Antibody Fv design against a rosid chromo domain-containing protein

The site on this chromo domain-containing protein from rosids mixes two kinds of surface that ask for opposite things. Its strands present a greasy, partly aromatic patch, which rewards side chains that shed water and fill space. Beside the patch lie a polar loop and a helix edge rich in acidic residues, where buried charge is costly unless it is paired. A binder has to cover both at once. The binder here is an antibody Fv, with a heavy chain (HC) and a light chain (LC), each numbered sequentially from its first residue. Everything below is computational: a structure prediction model supplies the poses and the interface score that decides each outcome, and no assay stands behind any of it.

Target sequence: MKDLSRDESKRAPITVVTAFDKDVEYILADRVIQKRGVPNYTEYLVKWKGLPDSEVSWERGDTLWQFTEHIQQYKDEDATMTS
Starting design, the first baseline: VH: QVQLVQSGAEVKKPGSSVKVSCKASGGIDDLGFISWVRQAPGQGLEWMGWILIHDGSANYAQKFQGRVIITADESSNTAYMELNSLKSEDTAVYYCAKLENIDKDPGSSTGTFGLGIWGQGTMVTVSS VL: DIVLTQTPLSLPVSLGDQASISCRSSQSLTRRNGNSYLHWYLQKPGQSPKLLIYKASNRFSGVPDRFSGSGSGTDFTLKISRVEAEDLGVYFCSQNKRIFYYTFGAGTKLELK

Predicted complex (target, then binder):
Amino acid sequence: MKDLSRDESKRAPITVVTAFDKDVEYILADRVIQKRGVPNYTEYLVKWKGLPDSEVSWERGDTLWQFTEHIQQYKDEDATMTS
Amino acid sequence: QVQLVQSGAEVKKPGSSVKVSCKASGGIDDLGFISWVRQAPGQGLEWMGWILIHDGSANYAQKFQGRVIITADESSNTAYMELNSLKSEDTAVYYCAKLENIDKDPGSSTGTFGLGIWGQGTMVTVSS
Amino acid sequence: DIVLTQTPLSLPVSLGDQASISCRSSQSLTRRNGNSYLHWYLQKPGQSPKLLIYKASNRFSGVPDRFSGSGSGTDFTLKISRVEAEDLGVYFCSQNKRIFYYTFGAGTKLELK
Repeated sequence: MKDLSRDESKRAPITVVTAFDKDVEYILADRVIQKRGVPNYTEYLVKWKGLPDSEVSWERGDTLWQFTEHIQQYKDEDATMTS
Repeated sequence: QVQLVQSGAEVKKPGSSVKVSCKASGGIDDLGFISWVRQAPGQGLEWMGWILIHDGSANYAQKFQGRVIITADESSNTAYMELNSLKSEDTAVYYCAKLENIDKDPGSSTGTFGLGIWGQGTMVTVSS
Repeated sequence: DIVLTQTPLSLPVSLGDQASISCRSSQSLTRRNGNSYLHWYLQKPGQSPKLLIYKASNRFSGVPDRFSGSGSGTDFTLKISRVEAEDLGVYFCSQNKRIFYYTFGAGTKLELK
């Protein structure tokens, strides 16, 4: 016998993965967040399409799953700054 | 539209600190980002760092890491640059500049961010 | 760091001359979108720098059409078709291939003979 509660429990919860109701225009910067007791994670500074620069926001990389192409482009350009 | 007004000239002794202010005026527009650039007399321009006004997150050029502190007061639309442990080679004009997307092409994937609006400059002289 | 080398460092002219200023980058300034992120500024005596040209060839708002920029990758040129007295000052190239990280050339002083 399986119930919906057990099925949801067997799935790894992806509680931070919520679709954004807006589009990314640019990725402007990144930073690594270091907190005691938590694995390091990367945040990206996002410029949102149609919003002014005052509405840019730092977003966790894992919440930006819709925008993998923007993130990869940013990483590729950031890596080419080294000689 | 936006104007950046900086604090007045300063004369400092070696080993002291200076804090320069940069206030945005003349508009309700998005201040966003402020960058700091200095120019020693007769020399070129040297980028120091930037700050995102609304959350105070700042980044510094490696040369200034550990000596410069860039802060902001969003309620007054003012950014500050503090340079510590001053030496004679820090004598320069210090500029703030608004970092803004100057090319609104929606097809651009990274935007064109430039220093389109500059403050008038603040002369800092370090001498004994 | 990306080094920008300007030539000449001093450019004496007569009013009405054509002027040409070069900027060479130690690395390509081209991002994946094909654009080169090289910009030109003019600093008139006693003033702060003002943006003239962005992304190699685009004139900023209010910049006269006698100013033109060209080049891509590592080699860039600013031209002034007919120098006027208001054009005198120091011209800087600048790059921000990484969006918020700037380096500047040493400048070219445009001055009367």

On the target, Y26, L28, A29, L45, V56 and W58 lie in strands, D53 and S54 in a loop, and D76, E77 and D78 in a helix. In the starting model, HC F33, L52 and F113 cover much of the greasy patch, with LC I99 and F100 on target L28. HC D30 and H54 hydrogen-bond to the loop, HC D55 and S57 to target W58, and LC R32 and R98 pair with target D76 and D78.

The first design combines HC H54Y, HC D55P and LC F100Y. In the baseline, HC H54 hydrogen-bonds to the backbone of target S54 and V56 and rests on V56, HC D55 hydrogen-bonds to target W58, and LC F100 sits against target L28. The triple change is predicted to bind much more weakly, so the baseline stays. The model gives no dependable placement for the new side chains, so the contacts cannot say which substitution does the harm.

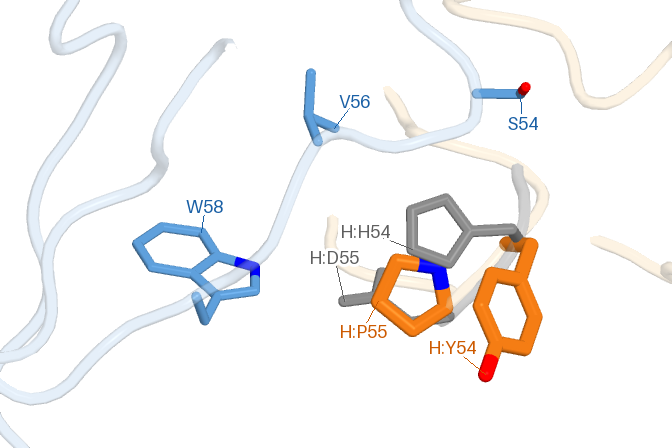
Close-up of HC H54Y and HC D55P, laid onto the earlier design's pose, near target S54, V56 and W58, with old side chains gray, new ones orange and target residues blue. Here and below, any dashes link polar atoms that lie close in one sampled model; the text goes by what most predictions agree on, which may be fewer bonds.

Next come HC D55V and HC T110K. HC D55 holds its hydrogen bond to target W58, while HC T110 only grazes target Y26 and Q73. Predicted affinity hardly moves, and the baseline is kept. The binder shifts in the new pose: K110 lies against target Y26 and L28 and forms a salt bridge with target D78, while V55 makes only slight contact with target V56 and W58. HC D30 also loses its grip on target S54. Probably the new charge pairing is offset by polar contacts lost elsewhere.

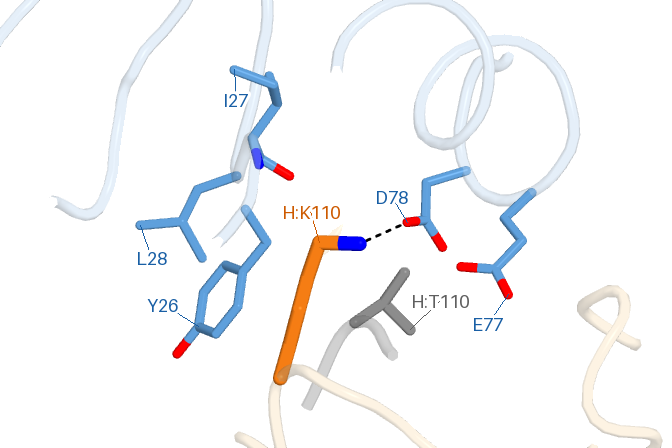
Close-up of HC T110K, with the old binder laid onto the new pose, near target Y26, I27, L28, E77 and D78.

This design carries HC H54Y, LC N33L and LC K97S. HC H54 is the loop-binding histidine described above, LC N33 has no steady contact with the target, and LC K97 lies against target M81. The combination is expected to reduce affinity, and the baseline stands. None of the three new side chains is placed with confidence, so the cause stays open.

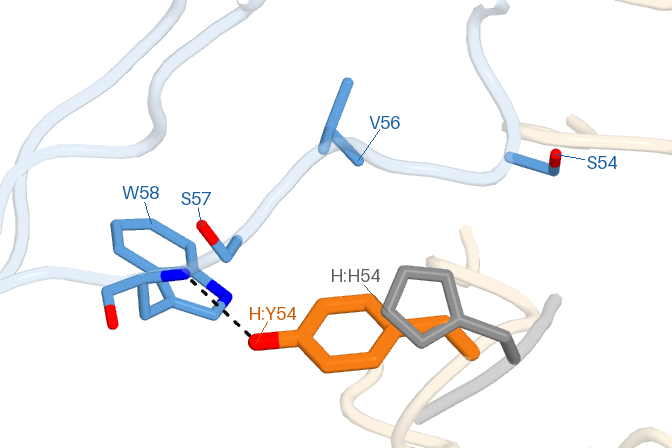
Close-up of HC H54Y near target S54, V56, S57 and W58.

HC G32Y and HC T110I are tried together. HC G32 makes a marginal contact with target D53, and HC T110 a similarly slight one with target Y26 and Q73. The result is predicted to bind about as well as the baseline, which is not replaced. Y32 now covers target D53 and S54, and I110 rests on target Y26. Against that, HC D30 loses its contacts with target S54 and HC F33 no longer reaches target L28, so the added surface seems to be traded rather than gained.

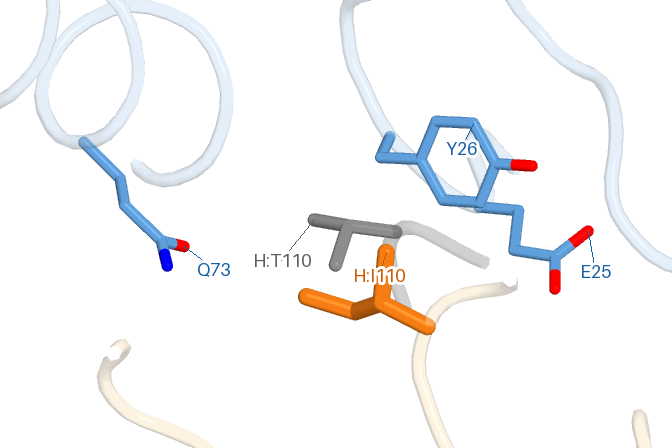
Close-up of HC T110I, with the old binder laid onto the new pose, near target E25, Y26 and Q73.

In HC N101D with LC F100D, each substitution brings in an acid. HC N101 hydrogen-bonds to target Y26, and LC F100 covers target L28. Predicted affinity is essentially unchanged, and the baseline carries on. D101 makes a backbone hydrogen bond to target D53 but sets its own negative charge close to that residue's, while D100 just grazes target A29. The contacts do not explain why the loss of greasy packing costs so little.

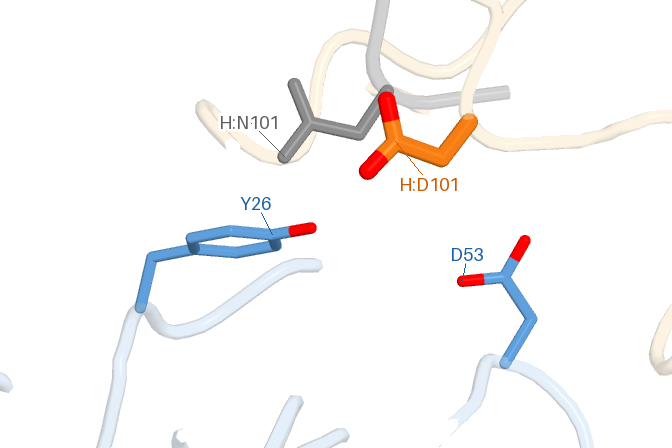
Close-up of HC N101D near target Y26 and D53.

HC L52Y, HC H54F and LC R98N form the next set. HC L52 packs against target V56, HC H54 binds the loop backbone, and LC R98 pairs with target D78 and lies along M81. This design is predicted to bind more weakly, and the baseline remains. No reliable pose is available for the new residues, so the loss cannot be assigned to any one of them.

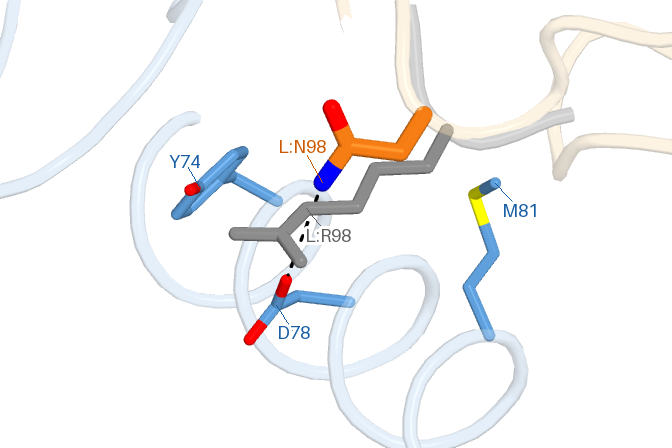
Close-up of LC R98N near target Y74, D78 and M81.

HC L52Y returns, this time with HC D103L. HC L52 still sits on target V56, and HC D103 has no steady contact with the target. Predicted affinity falls, and the baseline is retained. The new side chains again lack a trustworthy placement; tyrosine's greater bulk where leucine fits may be part of the problem, though D103L could contribute.

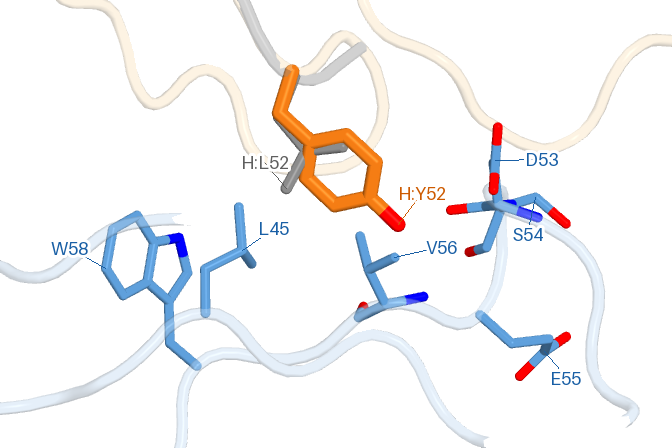
Close-up of HC L52Y, laid onto the earlier design's pose, near target L45, D53, S54, E55, V56 and W58.

HC D105S is paired with LC I99N. HC D105 does not steadily touch the target, whereas LC I99 packs on target L28. The pair is predicted to be on a par with the baseline, which stays in place. S105 still makes no steady contact, and N99 swaps greasy packing for a hydrogen bond to the backbone of target L28. That exchange may help explain the level result, even though HC D30 and D55 lose hydrogen bonds.

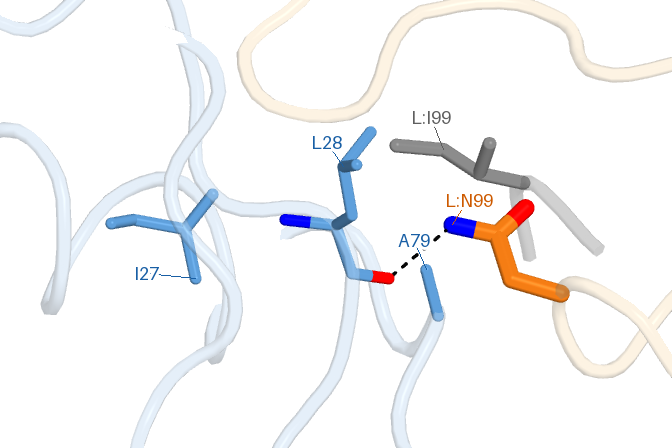
Close-up of LC I99N near target I27, L28 and A79.

The next design joins HC I102F, HC G111P and LC F100L. HC I102 has no steady contact, HC G111 lightly brushes target Y26, and LC F100 packs on target L28. This combination is predicted to bind more tightly and becomes the new baseline. P111 now packs on target Y26, L100 keeps the contact with target L28, and F102 still has no steady contact. Elsewhere, LC R31 gains a salt bridge with target E77, while HC D30 loses its contacts with S54. Better greasy cover and charge pairing may both matter, but the gain belongs to the set.

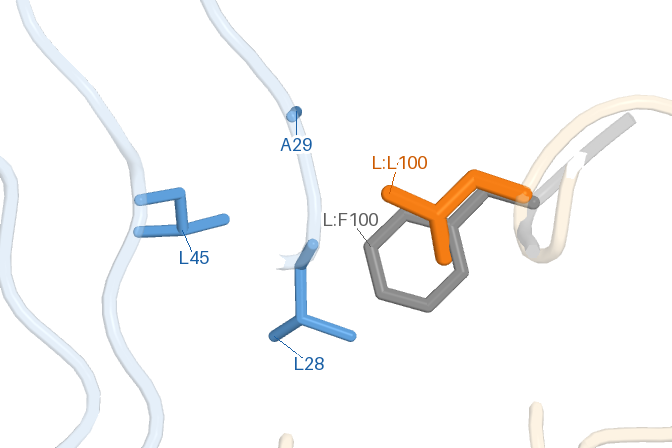
Close-up of LC F100L near target L28, A29 and L45.

HC E100R and LC I99P are now placed on the updated baseline. There, HC E100 has no steady contact, and LC I99 makes a backbone hydrogen bond to target D78. The outcome is a large predicted loss of affinity, and the baseline holds. The pose shifts, R100 finds no steady partner, and P99 packs on target L28 without the bond to D78. A stiff proline may disturb this loop, but the contacts do not account for so large a fall.

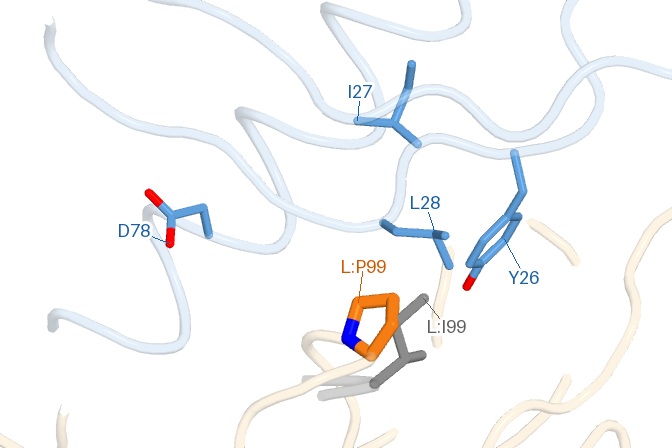
Close-up of LC I99P near target Y26, I27, L28 and D78.

LC R31D and LC R32S change two neighboring arginines. LC R31 forms salt bridges with target E77 and D78, and LC R32 pairs with target D76 and also contacts Q73 and E77. The double change is expected to weaken binding, and the baseline is unchanged. D31 sits near target E77 with the same charge, and S32 has no steady contact. Removing positive charge from an acidic helix edge is the likely reason.

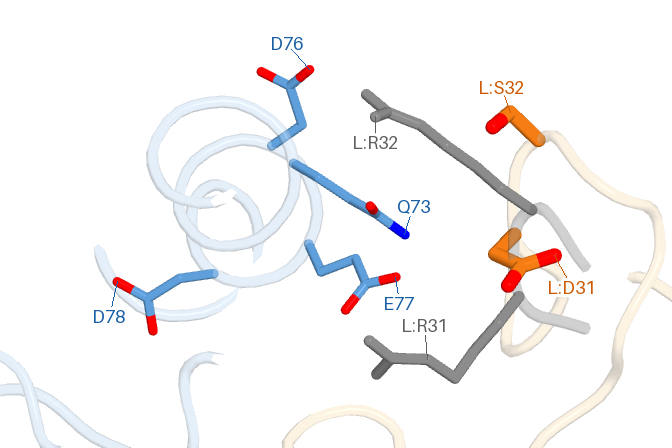
Close-up of LC R32S and LC R31D near target Q73, D76, E77 and D78.

HC L52N and LC R32M follow. HC L52 packs on target L45 and V56, and LC R32 makes the contacts just described. Predicted affinity is lower, so the baseline does not change. N52 scarcely reaches target V56, and M32 scarcely reaches E77. A polar group has replaced a greasy one against the strands, and a neutral one has replaced a charge beside the acids; either could weaken the fit.

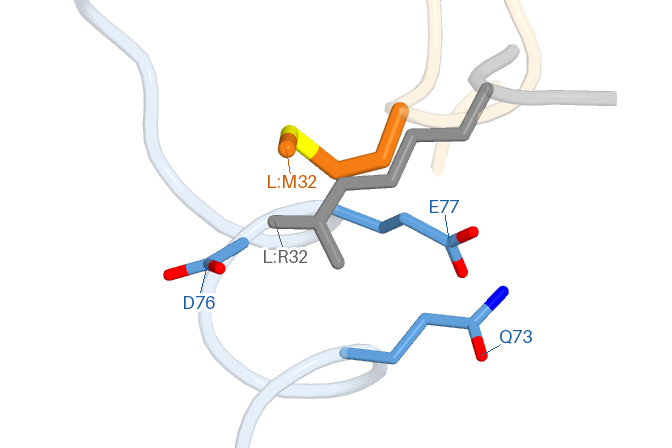
Close-up of LC R32M near target Q73, D76 and E77.

The pair here is HC H54K and HC S57Y. In this baseline HC H54 makes only light contact with target S54 and V56, and HC S57 both hydrogen-bonds to and packs on target W58. The prediction is roughly level with the baseline, which is kept. K54 hydrogen-bonds to the backbone of target S54 and V56, and Y57 packs on R31 and W58. The likely reading is that new polar and aromatic contacts make up for the lost serine hydrogen bond.

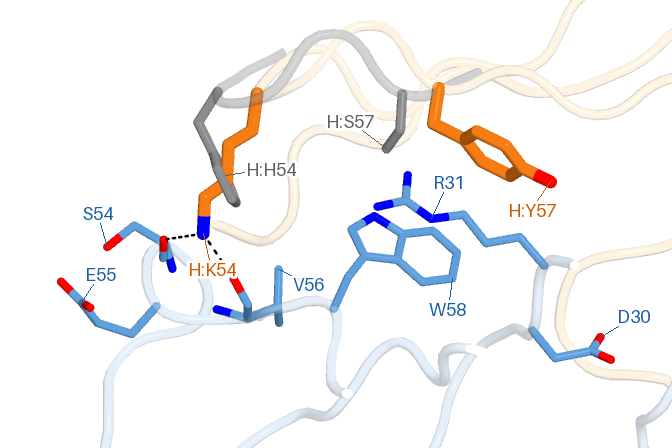
Close-up of HC S57Y and HC H54K near target D30, R31, S54, E55, V56 and W58.

HC D29N, HC S57N and HC N101G are combined. HC D29 has no steady contact, HC S57 holds target W58, and HC N101 brushes Y26. Binding is predicted to be much weaker, and the baseline is left as it was. N57 makes only faint contact with target R31 and W58, G101 does the same with D53, and N29 with S54. Losing the S57 hydrogen bond is a plausible cause, though the three changes cannot be separated.

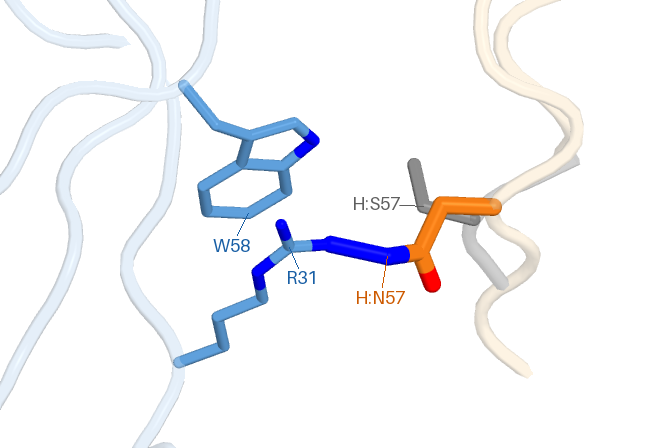
Close-up of HC S57N near target R31 and W58.

HC F113W and LC I99Y both place a larger aromatic ring at the interface. HC F113 packs on target Y26 and L28, and LC I99 makes its backbone hydrogen bond to target D78. Predicted affinity rises, and this design becomes the baseline. W113 hydrogen-bonds to target Y26 and packs on Y26, L28 and D53, while Y99 packs on Y26 and L28. HC D30 and H54 also regain polar contacts with target S54. Broader aromatic cover of the greasy patch probably helps, without showing which ring matters more.

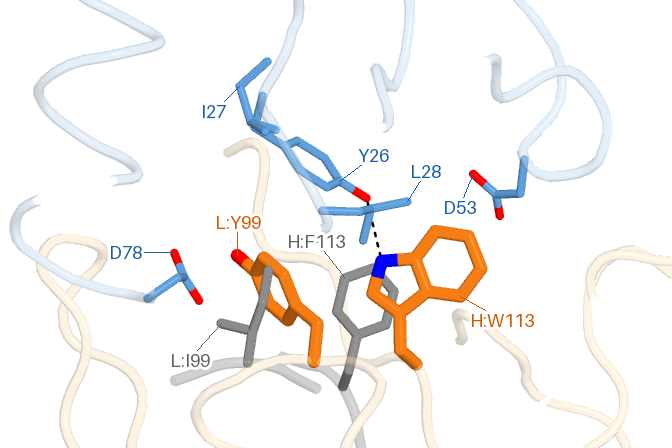
Close-up of HC F113W and LC I99Y near target Y26, I27, L28, D53 and D78.

LC R98A is tested with LC L100I. LC R98 hydrogen-bonds to the backbone of target D78 and packs on it, and LC L100 packs on target L28. The change is predicted to be close to neutral, and the baseline stays. A98 barely meets target L28, while I100 keeps the leucine's packing there. Isoleucine is as greasy as leucine, which fits its retained contact; why losing the arginine costs so little is not clear.

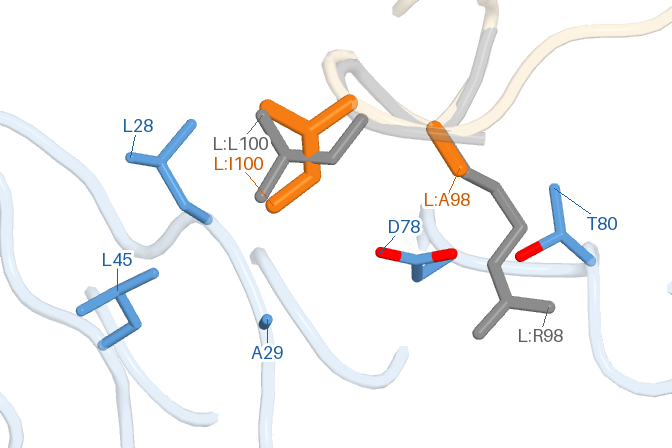
Close-up of LC L100I and LC R98A near target L28, A29, L45, D78 and T80.

HC D30S comes with LC R31N. HC D30 hydrogen-bonds to and packs on target S54, and LC R31 forms salt bridges with target E77 and D78. The pair is expected to reduce affinity, and the baseline is not displaced. S30 and N31 make only slight contact with S54 and E77. LC R98 gains a salt bridge with target D30, but that apparently does not compensate for the charge pairing lost at LC R31.

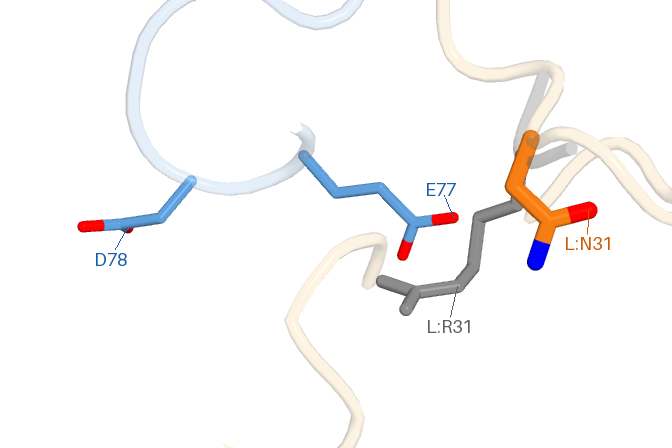
Close-up of LC R31N near target E77 and D78.

The overall best is therefore the design with HC I102F, G111P and F113W and LC I99Y and F100L. It is predicted to bind far more tightly than the starting design, with moderate confidence in its modelled interface.

Final design: VH: QVQLVQSGAEVKKPGSSVKVSCKASGGIDDLGFISWVRQAPGQGLEWMGWILIHDGSANYAQKFQGRVIITADESSNTAYMELNSLKSEDTAVYYCAKLENFDKDPGSSTPTWGLGIWGQGTMVTVSS VL: DIVLTQTPLSLPVSLGDQASISCRSSQSLTRRNGNSYLHWYLQKPGQSPKLLIYKASNRFSGVPDRFSGSGSGTDFTLKISRVEAEDLGVYFCSQNKRYLYYTFGAGTKLELK

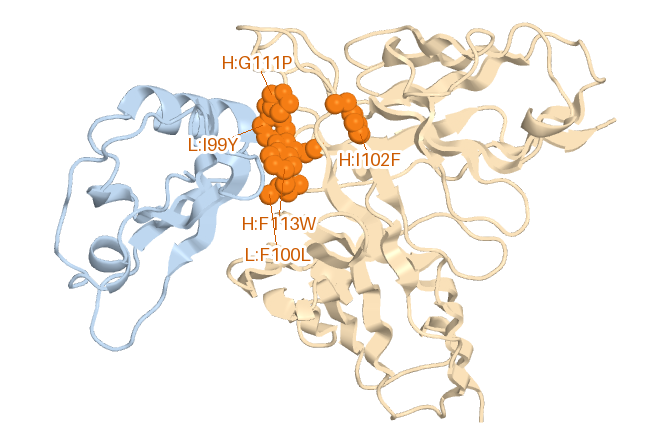
The whole final complex, with the target pale blue, the binder pale orange and the side chains that differ from the start shown as orange spheres.

What the predictions favor is a greasy, aromatic center with paired charge at its edge. Over target Y26 and L28, they favor HC W113 and LC Y99, supported by HC P111, with a greasy residue at LC 100; leucine and isoleucine both keep that contact. HC L52 suits the strand surface around target V56: tyrosine and asparagine there appear only in weaker designs, always beside other changes.

Facing target D76, E77 and D78, the light chain needs positive charge at R31 and R32. Every design that removes either arginine is predicted to be weaker, though never with that change alone. LC R98 looks more replaceable, since alanine is tolerated alongside L100I. At the loop and target W58, small polar side chains serve well: HC D30 for S54, HC S57 for W58, and HC H54 for the loop backbone, where lysine also seems acceptable.

The things to avoid are acids facing the acidic helix, polar replacements for HC L52, and aromatic rings at HC 54, which occur only in weaker designs. Proline at LC 99 and asparagine at HC 57 also deserve caution, as each appears in a much weaker combination. Most of these lessons come from grouped substitutions, so testing them one at a time is the natural way to firm them up.